Side-chain substitutions in a minibinder for an Armatimonadota hydrolase

The binder covers a largely helical, hydrophobic surface, edged with loops and charged residues, on L-2-amino-thiazoline-4-carboxylic acid hydrolase from an Armatimonadota bacterium. It is a 63-residue minibinder that meets this surface with an N-terminal loop and two helices.

Target sequence: MTKSHKLTPRTDVGEPKADLRDFCADLERGCVGSHRWEQVIDEPDRIGYHFTRCMWAEIFRELGEPELGFVICAGDEPAVESYNPKLAFKRTKVLMSGDEICDHIFYVKK

Starting binder: QLKNLDYSPEEIKKDFLDFFEFLIKFNSDTDFLKEELIRFEKVMKRFLGDSFSEEVKKLLKEL

All structures and binding effects here are computed, not measured, and reflect how a structure prediction model judges the interface. Substitutions are always in the binder, and each variant is built on and compared with the baseline, the best design so far.

1. Binder loop residue D29 has no steady target contact, while R39 in helix 2 rests against target L68. How does D29E+R39Y affect the predicted favourability of binding? It goes down, and the starting design remains the baseline. The variant has no reliable pose, so its contacts cannot explain the loss or assign it to either substitution.

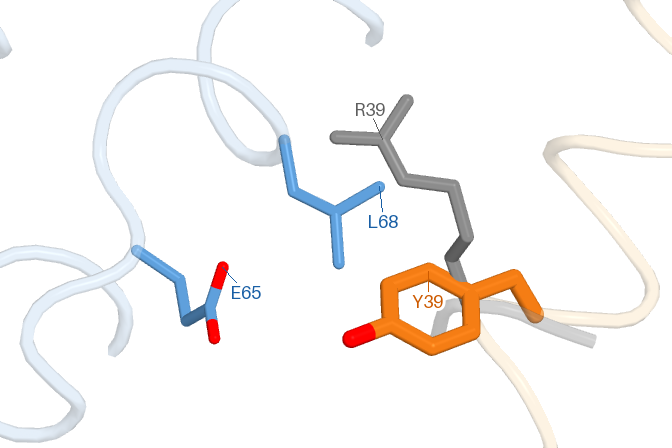
R39Y near target E65 and L68, with the old side chain gray, the new one orange and target residues blue. The close-ups each come from a single predicted structure, whose polar contacts are dashed; only those that persist from model to model count as bonds in the text.

2. F16, in helix 1, packs against target W56. Is the F16L variant predicted to be a stronger binder? Yes, much stronger, and it becomes the baseline. Leucine keeps the W56 contact, although binder D6 loses its salt bridge to target R53, and binder D15 and E36 lose their packing on target M55 and V71, respectively. The contacts do not explain the gain, but a smaller hydrophobic side chain may fit better beside the bulky tryptophan.

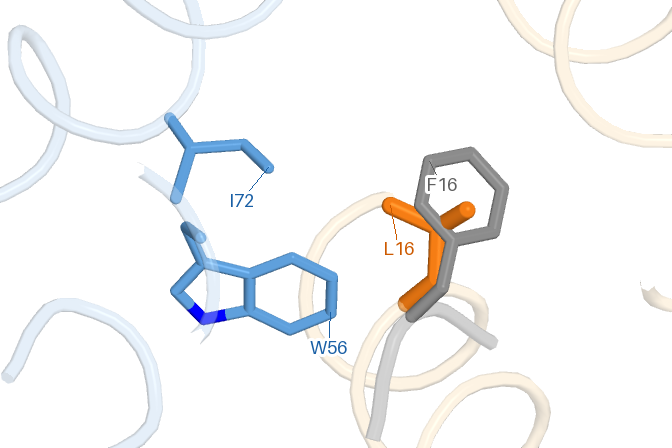
F16L with target W56 and I72.

3. F40, in helix 2, sits among target F60, L68, V71 and I72. Is F40Y a predicted upgrade over the baseline? No, it is a downgrade and is dropped. Tyrosine keeps all four contacts and adds a hydrogen bond to the backbone of target L68. That bond may not repay the cost of taking a hydroxyl out of water into a greasy site.

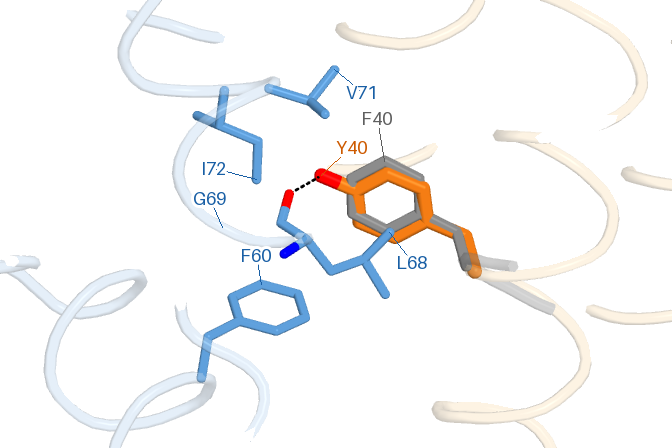
F40Y among target F60, L68, V71 and I72.

4. Y7, in the binder's loop, lies against target M55 and E58 and hydrogen-bonds to E58, while I12 in helix 1 touches target M55, W56 and I59. Should Y7N+I12A be expected to leave binding intact or change it? Change it, greatly for the worse, so the baseline stands. No dependable pose emerges. Shrinking both side chains probably removes too much hydrophobic packing, though their separate effects are unknown.

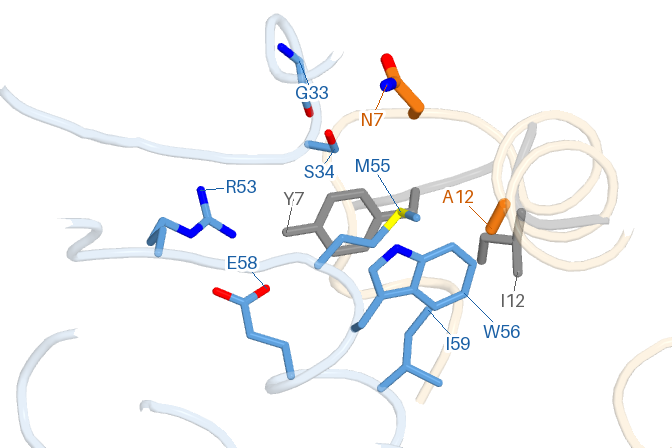
Y7N+I12A laid onto the earlier design's pose, near target M55, W56, E58 and I59.

5. Q1, at the binder's N-terminus, only grazes target E62, and E11 in helix 1 has no lasting contact. Is predicted binding better after Q1S+E11L? Yes, and both are carried forward. S1 still grazes E62, while L11 now packs against target M55. Replacing a charge with a hydrophobic group beside methionine could help, but neither substitution is tested alone.

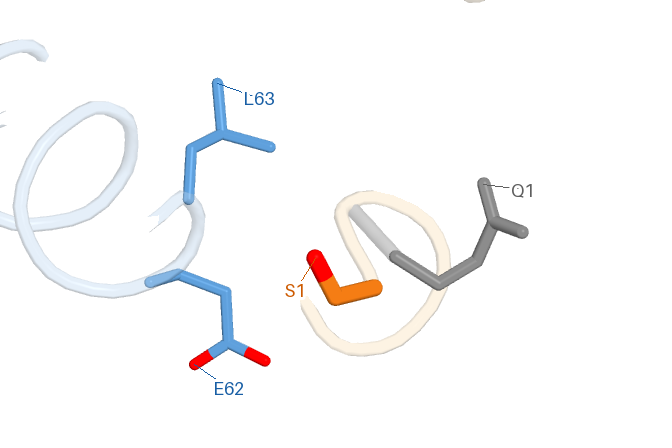
Q1S near target E62 and L63.

6. Binder I12 contacts target M55, W56 and I59, and binder F40 contacts target F60, L68, V71 and I72. After I12V+F40Y, is the binder predicted to bind more or less avidly? Apparently neither, and the baseline stays. Both positions keep their partners, and Y40 again bonds to the target L68 backbone. Since F40Y alone does worse on an earlier baseline, valine may offset it, or its cost may depend on the surrounding sequence.

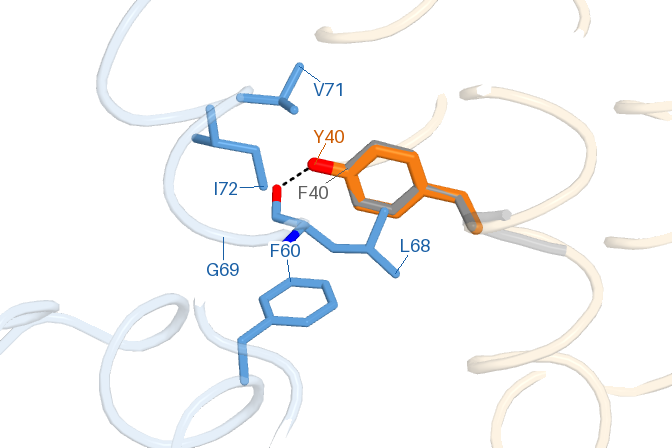
F40Y beside target F60, L68, V71 and I72.

7. Binder I12 still sits against target M55, W56 and I59, while E36 in helix 2 merely brushes target L68 and V71. How does I12V+E36I affect the computed favourability of binding? It goes up, and the pair joins the baseline. V12 keeps all three partners, and I36 packs against V71. Elsewhere, binder L2 gains target E62 and binder L11 loses target M55. Isoleucine plausibly suits the nonpolar V71 better than glutamate does, although the credit cannot be divided.

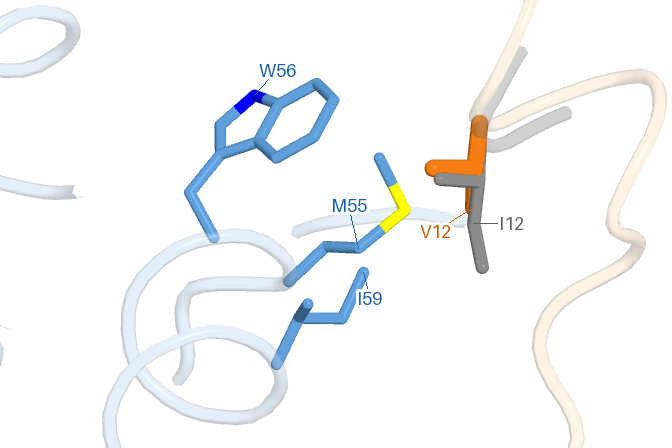
I12V with target M55, W56 and I59.

8. F20, in helix 1, makes no consistent target contact, whereas binder F40 has its four hydrophobic partners. Is F20M+F40Y predicted to bind more strongly? No, it binds about as well and is not kept. M20 stays clear of the target. Y40 retains target F60 and L68 and makes its backbone hydrogen bond, but loses V71 and I72, while binder L23 picks up V71. These shifts may roughly cancel.

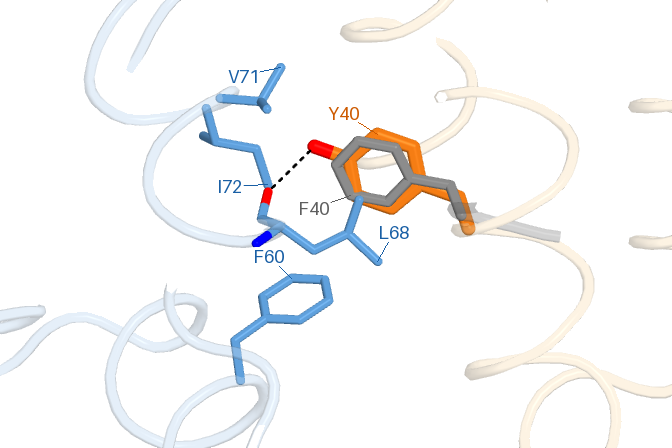
F40Y alongside target F60, L68, V71 and I72.

9. L2, in the binder's loop, lies against target I59, E62 and L63. Is L2I a predicted upgrade? No, it is a sideways move, and leucine stays. Isoleucine reaches the same three residues, suggesting that either branching pattern serves at this size.

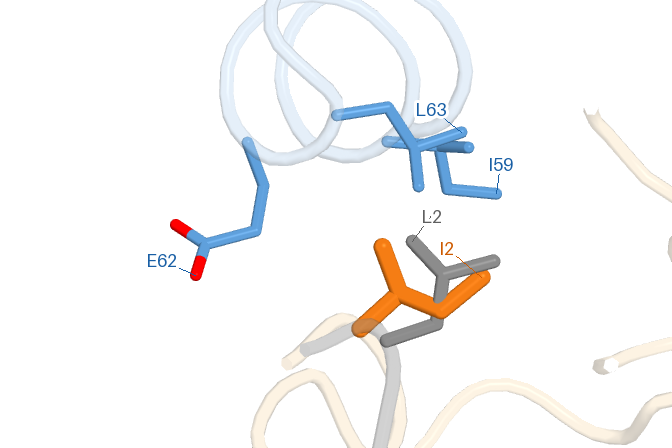
L2I with target I59, E62 and L63.

10. V43, in helix 2, rests on target E65 and L68. Should V43A be expected to preserve binding or change it? Preserve it, so the baseline is unchanged. Alanine makes only faint contact with target L63 and L68, which suggests that valine's packing contributes little.

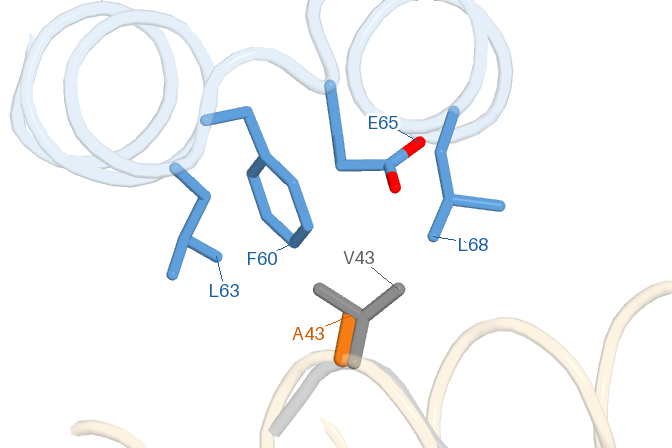
V43A near target F60, L63, E65 and L68.

11. In helix 1, K14 has no regular target partner and L23 only skims target V71. Is modelled binding better after K14R+L23M? No, it is essentially unchanged, and neither is kept. R14 also lacks a partner and M23 skims the same valine, so these conservative swaps probably alter little at the interface.

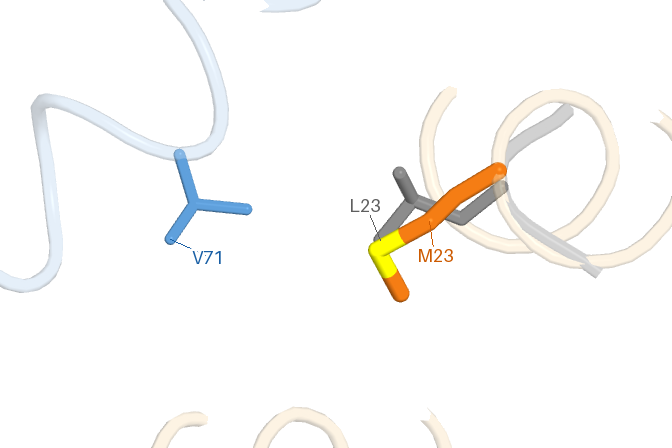
L23M beside target V71.

12. F26, in helix 1, contacts target L7, P9 and S82, and binder F40 occupies its hydrophobic site. After F26H+F40Y, is binding predicted to be more or less avid? Neither, it seems, and the baseline holds. H26 keeps only a light touch on S82, while Y40 bonds to the target L68 backbone and loses V71. Binder V43 gains target L63, and binder M44 loses target F60. The packing of F26 may be dispensable, though this pair does not isolate it.

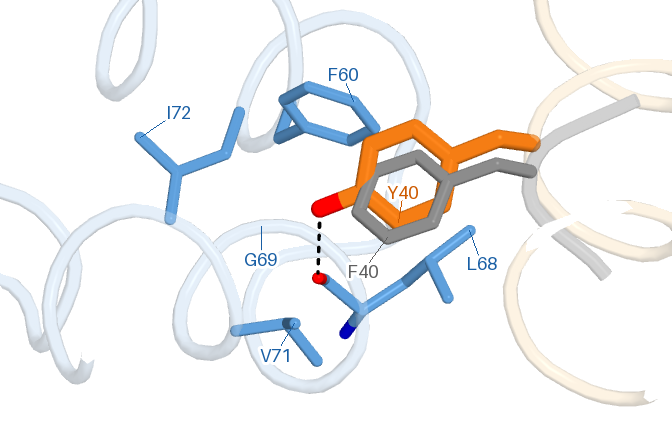
F40Y against target F60, L68, V71 and I72.

13. E21, in helix 1, has no stable contact with the target. How does E21R affect the predicted favourability of binding? It is about the same, and glutamate stays. Arginine finds no partner either, so the charge reversal is probably too far from the target to matter.

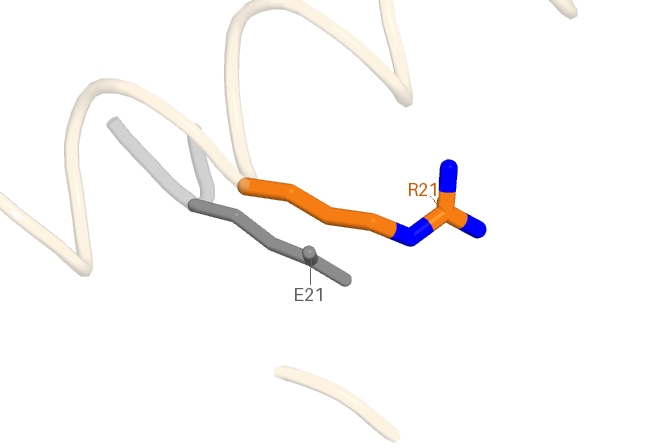
E21R, with no target residue close enough to be drawn.

14. Binder loop residue S8 has no steady partner, and M44 in helix 2 packs against target I59 and F60. Is S8P+M44L a stronger binder in the prediction? No, it is comparable and is set aside. P8 makes no steady contact, and L44 keeps only F60. Binder Y7 gains target S34 and binder L11 regains target M55, perhaps making up the difference.

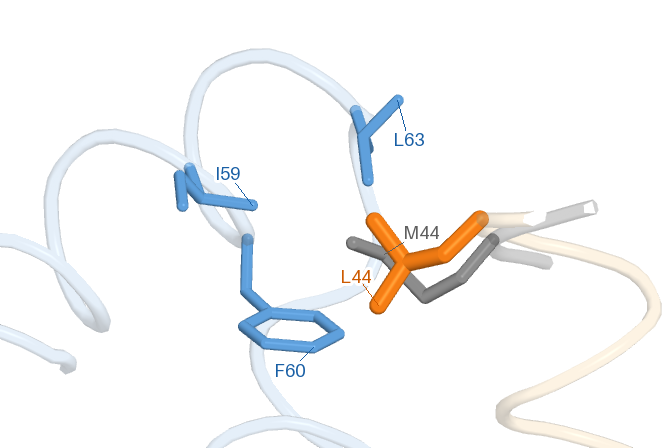
M44L near target I59, F60 and L63.

15. Binder F40 and M44 share target F60; F40 also touches target L68, V71 and I72, and M44 touches target I59. Is F40Y+M44L a computed upgrade? No, it is level with the baseline, which stays. Y40 forms its usual hydrogen bond and loses V71, while L44 trades both partners for target L63, which binder V43 now touches too. This patch seems to accept more than one hydrophobic arrangement.

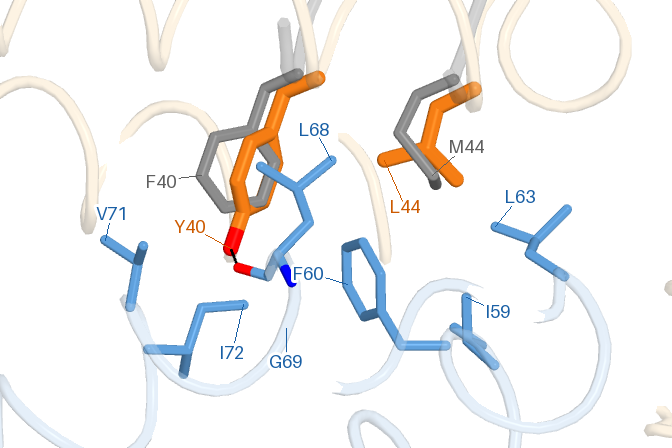
F40Y+M44L with target I59, F60, L63, L68, V71 and I72.

16. Binder L2 contacts target I59, E62 and L63, and binder V12 contacts target M55, W56 and I59. Should L2F+V12L be expected to leave binding intact or change it? Change it for the worse, so both are discarded. The pose shifts, with F2 keeping only I59 and L12 keeping all three partners. Binder S1 and Y7 lose their hydrogen bonds to target E62 and E58, and binder L5 leaves target I59. A new salt bridge from binder D15 to target K3, and packing of binder F47 on target L63, evidently do not compensate. Added bulk at either position may dislodge the loop.

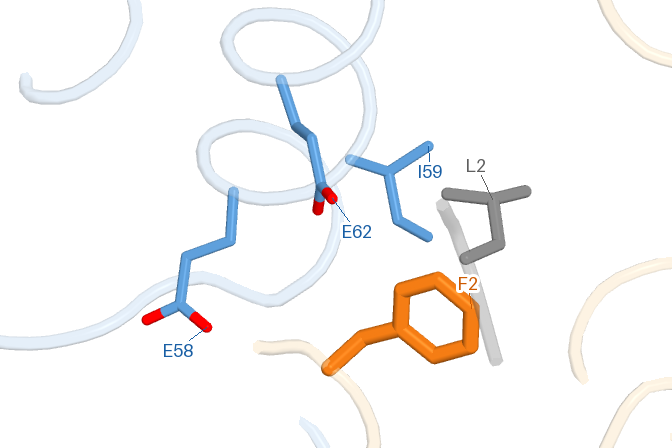
L2F near target E58, I59 and E62, with the old binder laid onto the new pose.

17. L16, in helix 1, packs against target W56. Is predicted binding better after L16S? No, it is far worse, and leucine stays. Serine hardly reaches W56, and binder F40 loses target V71, although binder L11 and V43 gain target M55 and L63. With phenylalanine also well behind leucine, this position seems to need a medium-sized hydrophobic side chain.

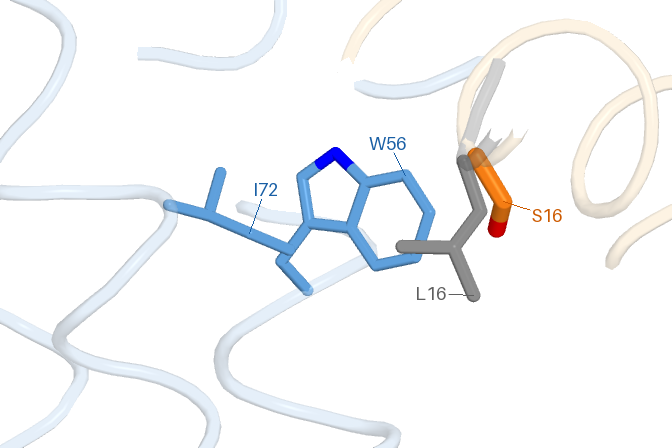
L16S with target W56 and I72.

The best design carries Q1S+E11L+I12V+F16L+E36I. It has a confidently modelled interface and is predicted to bind far better than the start.

Final binder: SLKNLDYSPELVKKDLLDFFEFLIKFNSDTDFLKEILIRFEKVMKRFLGDSFSEEVKKLLKEL

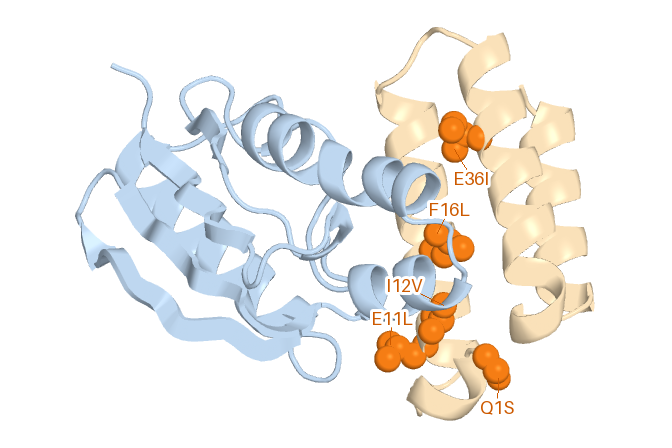
The final complex, with the target pale blue, the binder pale orange and side chains that differ from the start as orange spheres.

The predictions favor a well-fitted hydrophobic face for this target. The clearest preference is leucine at binder position 16, against target W56. Valine or isoleucine at 12 covers target M55, W56 and I59, and leucine or isoleucine at 2 covers target I59, E62 and L63. Binder Y7 supplies both packing and a hydrogen bond to target E58. Binder F19, I36 and F40 meet the patch around target V71, though F19 is untested; tyrosine at 40 adds a hydrogen bond but appears in no improved variant. S1 and L11 help as a pair, while the substitutions tried at 8, 14, 20, 21, 23, 26, 43 and 44 are tolerated, mostly in pairs, without gain.

The predictions argue against serine or phenylalanine at binder position 16, shrinking 7 and 12 together, enlarging 2 and 12 together, and combining D29E with R39Y.